# Substitutions in a minibinder designed against a Crocosphaera DUF2489 protein

The target was a DUF2489 domain-containing protein from Crocosphaera.

Target sequence: MQNYNTPKQLNQIKSEIIETAKKMIENKIDLIEGCRRIDDLKYELDFRDQSLDTDDDFDDAFLTFKGVTSETDDIPIGEAMRNTWHPDSLARLDVKKEEYLAKVKNRILDDCRQIIDILL

Starting binder: MSEKQRRRRRSKEALYRAKDEADRLLKIAYELGLDDKIYPIIFRALAEKYNLDERSANLLRKYLDFRRDARNN

In silico complex, binder last:
């Protein structure tokens, strides 16, 4: 049985982080959706069969994605989930979402650029 | 895997558990309308509970600083 910690598997996780970060910079993915995805991928990078020997600057660059994920975990993303909510509730959550993102957007995008530079 | 790498992995696991519990405590604190005094209290409690080493404690502090700054700005 092949070792799941092969270089190809690690490179796939790194590539998915880079691709997601690029989509966030290019405004091709919802920022909350992107943060959630990168946070999941960082966990896989750290714990699923092998972890990188990372320094504090690299680990610090992922703190924003976890924090945004936690702060916004009650906000529905995507049409399927949003269709289960009352429209007035969605309108209030959208205001809350945009107010929060206005405070953190620059940090999110700066961290996206930083992790791309580190992983390339 | 070297003993250094094993200690680093255990340290990462402790930090992840601390951040997850911090998230839960922050959610409760926000629902209760508690002020910014919660952040140093949460930091001290979780750094002790999970016996965080200096590196992990610094990362938890930076995480909590981000959470505070994002809400206060």
């Amino acid at each position: 049985m092949q070792n799941y910690n092969t270089p190809k598997q690690l490179n796939q996780i790194k590539s998915e982080i880079i691709e997601t970060a690029k989509k966030m910079i290019e405004n091709k993915i919802d920022l909350i959706e992107g943060c959630r995805r990168i946070d999941d991928l960082k966990y896989e990078l750290d714990f699923r069969d092998q972890s990188l020997d990372t320094d504090d600057d690299f680990d610090d660059a992922f703190l924003t994605f976890k924090g945004v994920t936690s702060e916004t975990d009650d906000i529905p993303i995507g049409e399927a989930m949003r269709n289960t909510w009352h429209p007035d509730s969605l309108a209030r959550l959208d205001v809350k979402k945009e107010e929060y993102l206005a405070k953190v957007k620059n940090r999110i995008l700066d961290d996206c650029r930083q992790i791309i530079d580190i992983l390339l | 895997m070297s003993e250094k790498q094993r200690r680093r992995r255990r340290s990462k696991e402790a930090l992840y558990r601390a951040k997850d519990e911090a998230d839960r405590l922050l959610k409760i604190a926000y629902e209760l309308g508690l002020d910014d005094k919660i952040y140093p209290i949460i930091f001290r409690a979780l750094a002790e509970k999970y016996n965080l080493d200096e590196r992990s404690a610094n990362l938890l502090r930076k995480y909590l600083d981000f959470r505070r700054d994002a809400r206060n700005n």

All structures were predicted, and each effect was derived by comparing the computed interfaces, not by measurement.

## p.Lys62Arg and p.Phe66Leu

This design was computed against the template (the best binder so far, here the starting sequence) and was strongly negative for binding. In binder helix 3, Lys62 had formed a salt bridge with target Asp60, and Phe66 had packed against target Thr64, Gly67, Val104 and Arg107. No reliable complex was obtained. Arginine kept the charge, so the smaller leucine may have underfilled the ring's site, but the two effects were not separated.

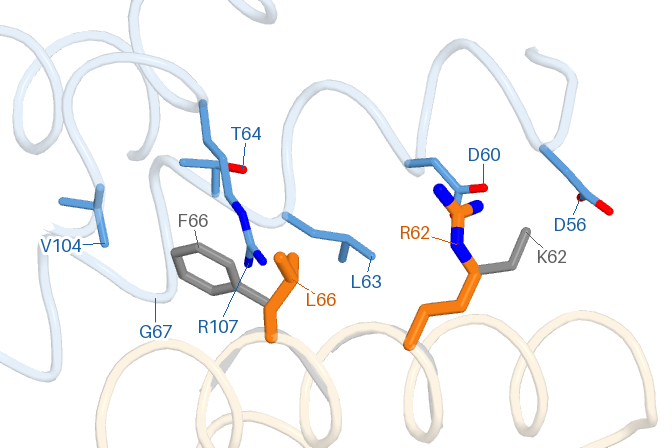
Substitutions p.Lys62Arg and p.Phe66Leu laid onto the template's pose, with old side chains gray, new ones orange and target residues, including Asp60, Val104 and Arg107, blue. Here and below, any dashes link polar atoms that lie close in one sampled model; some don't hold up in repeat predictions, and the text doesn't count them.

## p.Glu13Gly and p.Tyr63Gln

With these substitutions, predicted association with the target deteriorated sharply. Binder Glu13 (helix 1) had rested on target Phe47, and binder Tyr63 (helix 3) on target Leu63, Lys66 and Gly67. The variant's placement was uncertain. Glycine tends to destabilize helices and glutamine lacks a broad aromatic face, so either could have contributed.

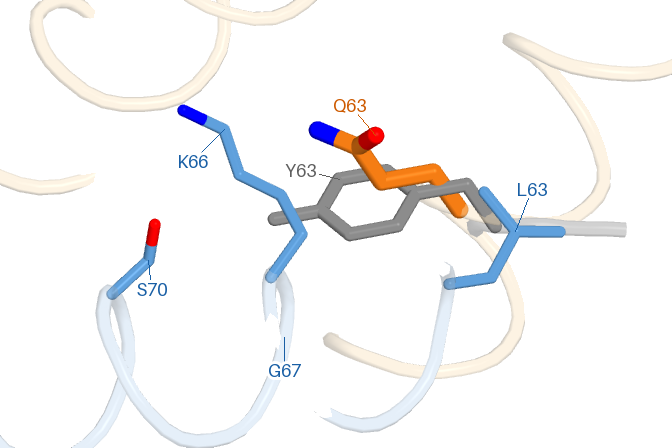
Substitution p.Tyr63Gln near target Leu63, Lys66 and Gly67.

## p.Lys4Glu and p.Lys12Ile

This helix 1 pair was evaluated for binding, and the prediction was favorable. Binder Lys4 had no stable contact, whereas Glu4 packed against target Leu52. Binder Ile12 retained the contact with target Phe47 but gave up lysine's salt bridge to Asp46, and binder Lys19 and Arg55 also lost contacts. Nonpolar packing may have outweighed those losses. The design became the template.

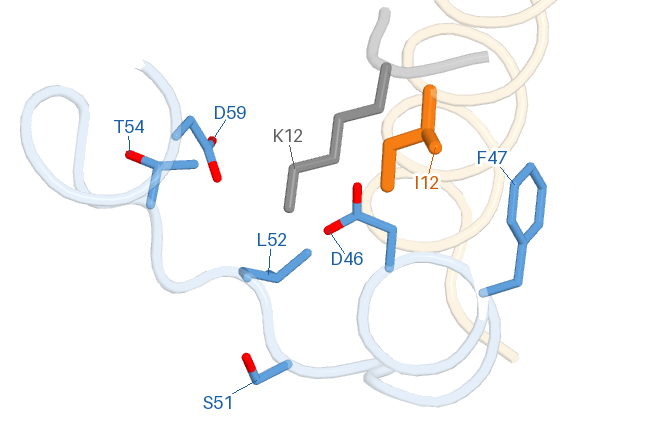
Substitution p.Lys12Ile near target Asp46 and Phe47.

## p.Glu4Asp and p.Tyr63Phe

Computed against the new template, this design was negative for binding. Binder Asp4 still touched target Leu52, while Phe63, lacking the hydroxyl, kept target Lys66 and Gly67 but exchanged Leu63 for Ser70. Binder Asp23 lost its bonds to target Lys66 and Ser70 and approached the like-charged Asp73, a rearrangement that may explain the decline.

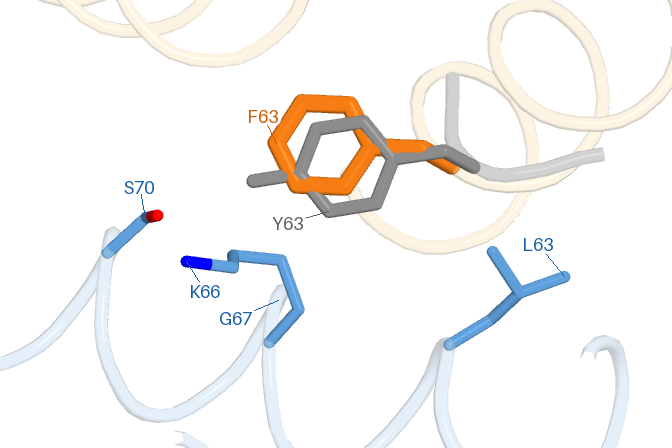
Substitution p.Tyr63Phe near target Leu63, Lys66 and Ser70.

## p.Met1Leu and p.Arg9Leu

With these substitutions, modelled association appeared to improve. At the binder's N-terminus, Leu1 packed against target Gln50, which methionine had only grazed. In helix 1, Leu9 lost arginine's packing and backbone hydrogen bond with target Phe47, and only brushed Asp46 and Phe47. These contacts did not clearly explain the gain. Both leucines were carried forward.

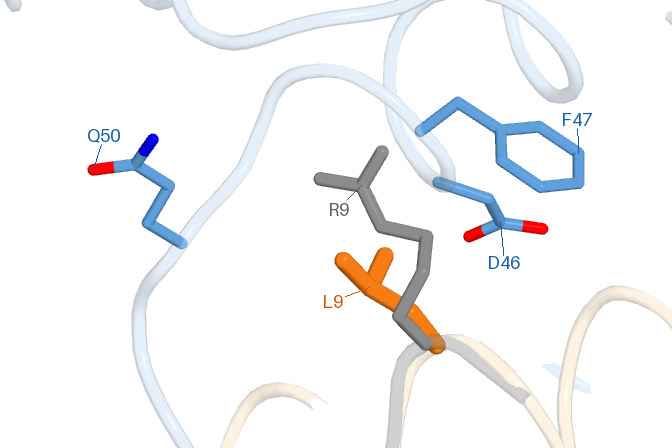
Substitution p.Arg9Leu near target Asp46 and Phe47.

## p.Arg55Ala and p.Lys62Phe

The predicted effect of this pair on binding was strongly unfavorable. In binder helix 3, Arg55 had formed salt bridges with target Asp56 and Asp59, and Lys62 with Asp60. The variant could not be placed with confidence, plausibly because both positive charges facing this acidic patch were gone.

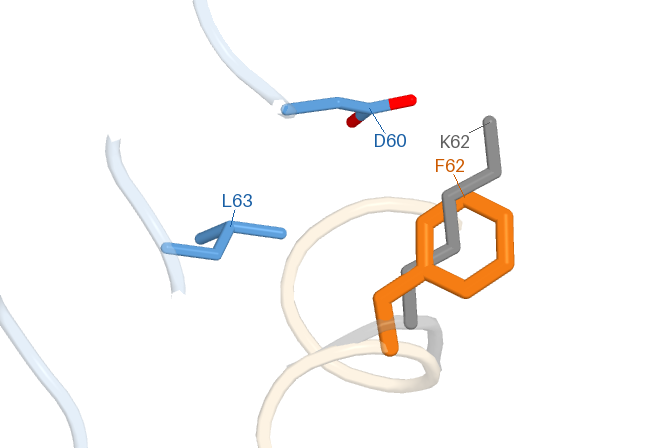
Substitution p.Lys62Phe near target Asp60 and Leu63.

## p.Arg8Tyr and p.Phe66Tyr

Relative to the template, this design was computed to be strongly negative for binding. In binder helix 1, Tyr8 replaced arginine's hydrogen bonds to the target backbone at Asp49 and Ser51 with one at Asp46, and binder Leu1, Glu4 and Gln5 lost contacts with the target's Gln50–Leu52 loop. Binder Tyr66 kept target Thr64 and Arg107 and reached Leu63, but left Gly67, Val68 and Val104. Its hydroxyl may have suited that largely nonpolar site poorly, although both ends of the interface were disturbed.

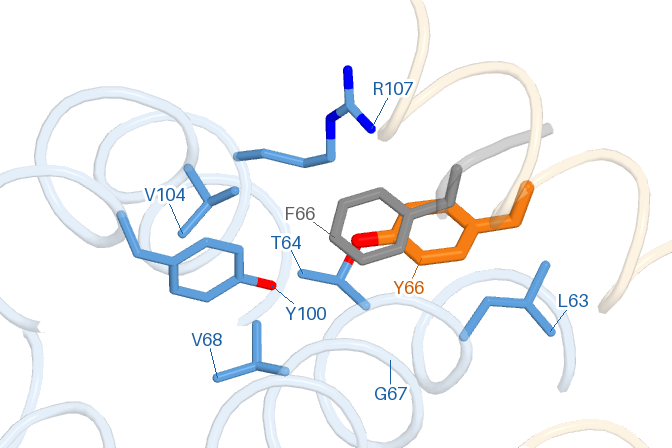
Substitution p.Phe66Tyr near target Thr64, Val104 and Arg107.

## p.Tyr16His and p.Lys27Ile

With these helix 1 substitutions, predicted association fell markedly. Binder Tyr16 had packed against target Tyr43, Asp46 and Phe47 and hydrogen-bonded to Asp46, while binder Lys27 had paired with target Asp73. No dependable pose emerged. Histidine offers less surface and reach than tyrosine, and isoleucine cannot form a salt bridge, so both anchors may have weakened.

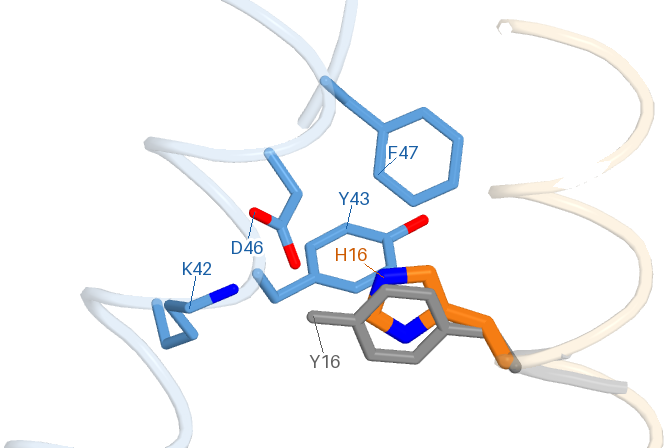
Substitution p.Tyr16His laid onto the template's pose near target Tyr43, Asp46 and Phe47.

## p.Arg55Tyr and p.Tyr63Phe

This helix 3 pair was evaluated for binding, and the computed call was unfavorable. Binder Tyr55 made a hydrogen bond to target Asp59 in place of arginine's salt bridges. Binder Phe63 again moved from target Leu63 toward Ser70, and binder Asp23 again lost its bonds and neared target Asp73. This recurrence with a different partner substitution suggested that p.Tyr63Phe caused the rearrangement.

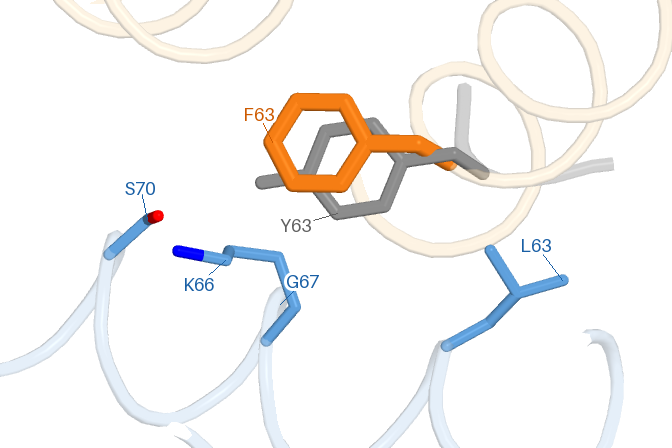
Substitution p.Tyr63Phe near target Leu63, Gly67 and Ser70.

## p.Glu13Val and p.Arg55Gln

The computed comparison with the template was negative for binding. Binder Val13 preserved the packing on target Phe47, but binder Gln55 only hydrogen-bonded to target Asp56, without the salt bridges to Asp56 and Asp59. Loss of charge was a plausible cause, although valine is also less suited to a helix than glutamate.

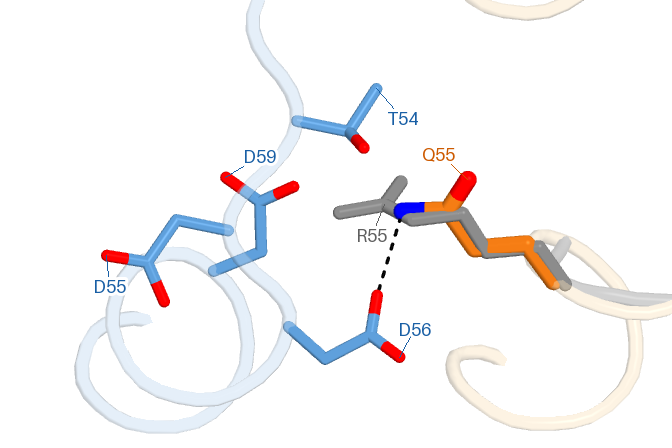
Substitution p.Arg55Gln near target Asp56 and Asp59.

## p.Leu9Tyr and p.Phe66Asn

With this pair, modelled association deteriorated severely, and no trustworthy complex resulted. Binder Leu9 had been peripheral, whereas binder Phe66 had packed against a target surface that included Val68 and Val104. Small, polar asparagine probably could not replace the ring, though the added bulk at position 9 was not tested alone.

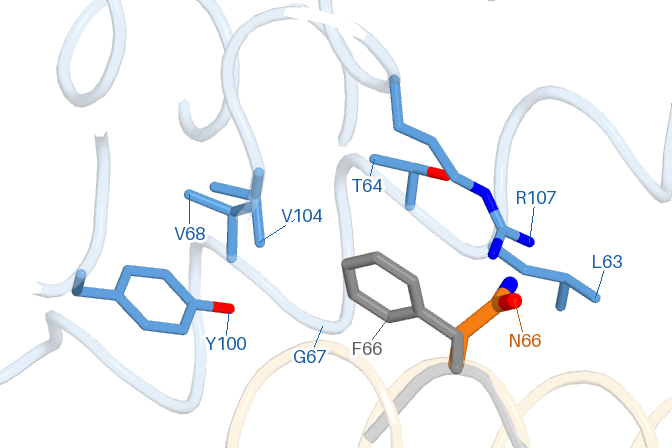
Substitution p.Phe66Asn laid onto the template's pose near target Val68, Val104 and Arg107.

## p.Asp23Glu and p.Arg71Asn

Evaluation of these substitutions gave a strongly unfavorable binding prediction. Binder Asp23 (helix 1) had bonded to target Lys66 and Ser70, and binder Arg71 (helix 3) had formed a salt bridge with target Glu71. The variant's pose was unresolved. The longer glutamate may have fitted poorly against Ser70, while asparagine removed a positive charge.

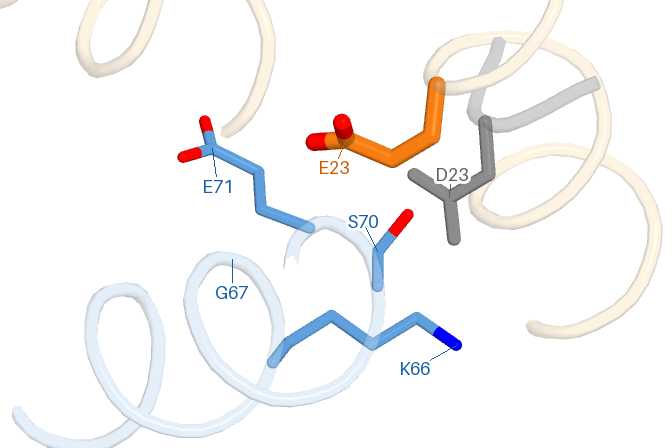
Substitution p.Asp23Glu near target Lys66 and Ser70.

## p.Arg17Ala and p.Lys19Met

Computed against the template, this helix 1 design was positive for binding. Binder position 17 had no stable target contact before or after. Binder Lys19 had only skimmed target Leu63 and Lys66, whereas Met19 packed against Lys66. An uncharged chain probably lay more easily beside that lysine, although alanine could also have stabilized the helix. Binder Asp23 lost its salt bridge to Lys66, which was therefore not essential. The design became the template.

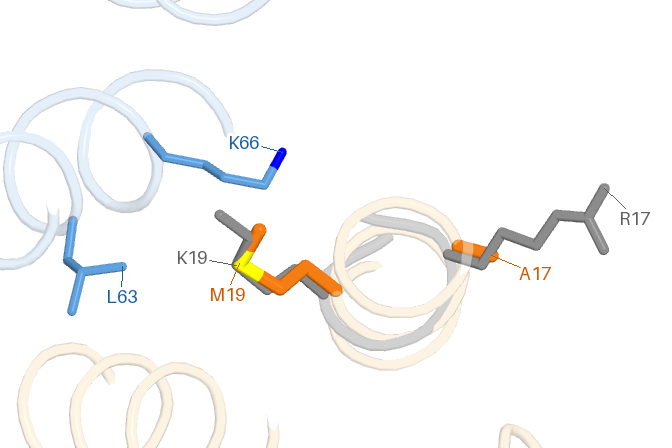
Substitutions p.Arg17Ala and p.Lys19Met, shown with target Leu63 and Lys66.

## p.Arg7Glu and p.Arg55Lys

With these substitutions, predicted association appeared to hold. Binder position 7 (helix 1) made no lasting contact with either side chain. Binder Lys55 lost arginine's packing on target Thr54 but kept the salt bridges to Asp56 and Asp59, suggesting that charge was the main requirement. The template was retained.

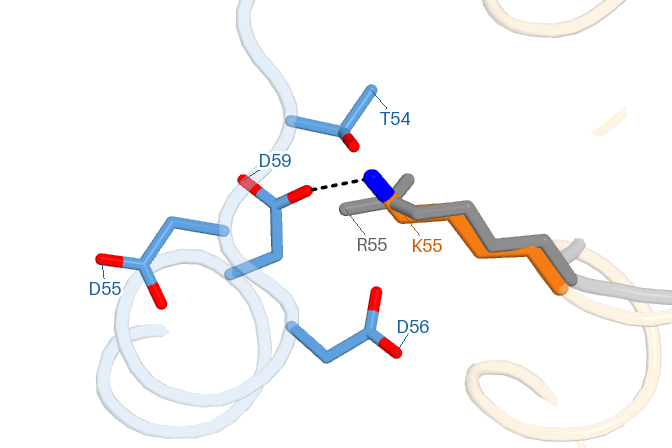
Substitution p.Arg55Lys near target Thr54, Asp56 and Asp59.

## p.Tyr30His and p.Arg67His

This pair was evaluated for binding, and the prediction was neutral. In binder helix 1, His30 lost tyrosine's marginal contact with target Glu71. In helix 3, His67 still packed on target Gly67 but lacked arginine's bonds to Ser70 and Glu71, and binder Arg71 also lost its salt bridge to Glu71. These polar contacts apparently contributed little. Neither substitution was kept.

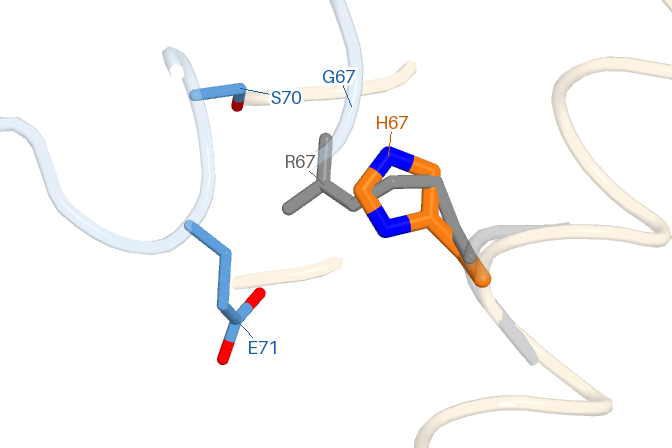
Substitution p.Arg67His near target Gly67, Ser70 and Glu71.

## p.Arg55Lys and p.Asn58Asp

Against the template, this helix 3 design was computed as flat for binding and was not adopted. Binder Lys55 again paired with target Asp56 and Asp59. Binder Asn58 had made no stable contact, and Asp58 lay near the like-charged target Asp60 without an evident net penalty.

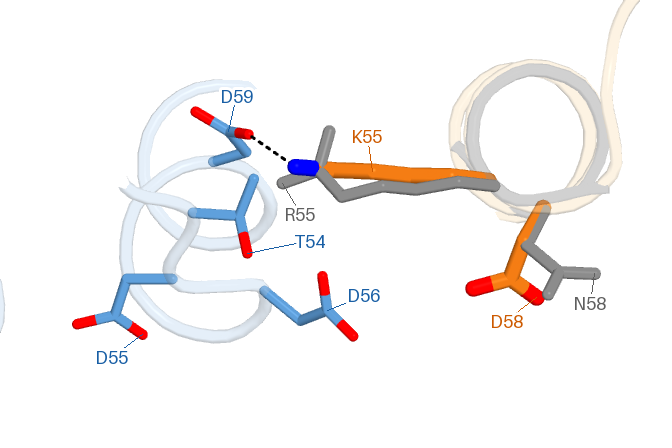
Substitutions p.Arg55Lys and p.Asn58Asp near target Asp56 and Asp59.

## p.Arg67His and p.Arg71Ala

With this helix 3 pair, modelled association was about unchanged, and the template stood. Both binder arginines had formed salt bridges with target Glu71. His67 instead hydrogen-bonded to Glu71, Ala71 only grazed target Lys103, and binder Asp69 gained a salt bridge to target Arg107, which may have compensated. This tolerance suggested that p.Asp23Glu had been the more damaging partner of p.Arg71Asn, although asparagine and alanine need not behave alike.

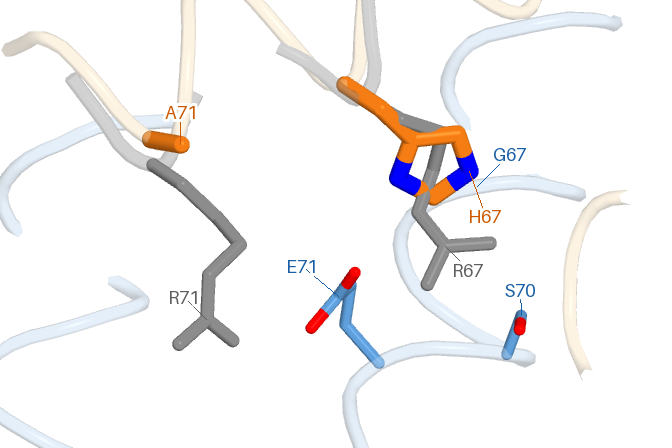
Substitutions p.Arg67His and p.Arg71Ala near target Gly67, Ser70 and Glu71.

## Final design and target preferences

The best design carried p.Met1Leu, p.Lys4Glu, p.Arg9Leu, p.Lys12Ile, p.Arg17Ala and p.Lys19Met. Its interface was modelled with confidence, and its predicted binding was far better than that of the starting binder.

Final binder: LSEEQRRRLRSIEALYAAMDEADRLLKIAYELGLDDKIYPIIFRALAEKYNLDERSANLLRKYLDFRRDARNN

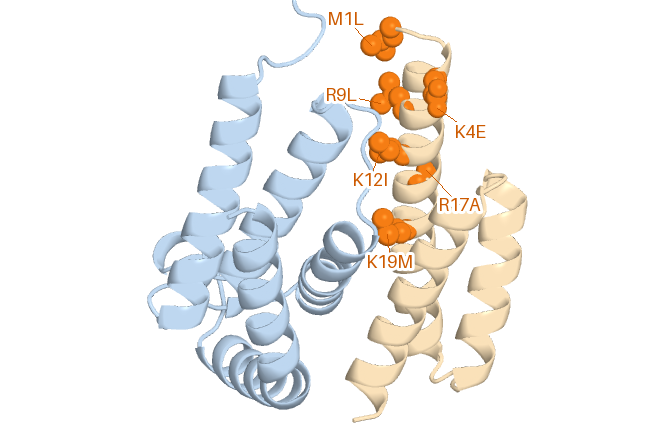
The final complex, with the target pale blue, the binder pale orange and side chains that differ from the start as orange spheres.

Because substitutions came in pairs, preferences at single positions remained inferences. The predictions favored an aromatic core on the binder: Phe66 against target Val68 and Val104, Tyr63 against Leu63, Lys66 and Gly67, and Tyr16 against Tyr43, Asp46 and Phe47. They also favored arginine or lysine at binder position 55 and lysine at 62, facing target Asp56, Asp59 and Asp60, along with Arg8 at the target loop, the short Asp23 at Ser70 and Lys27 at Asp73.

Every gain came from the binder's N-terminus and helix 1 and included replacing a basic residue with a nonpolar one, such as Ile12 beside target Phe47 or Met19 beside Lys66. The salt bridges from binder positions 67 and 71 appeared dispensable. The predictions argued against removing the charge at binder position 55, lengthening Asp23 or altering the three core aromatics, even by a single hydroxyl.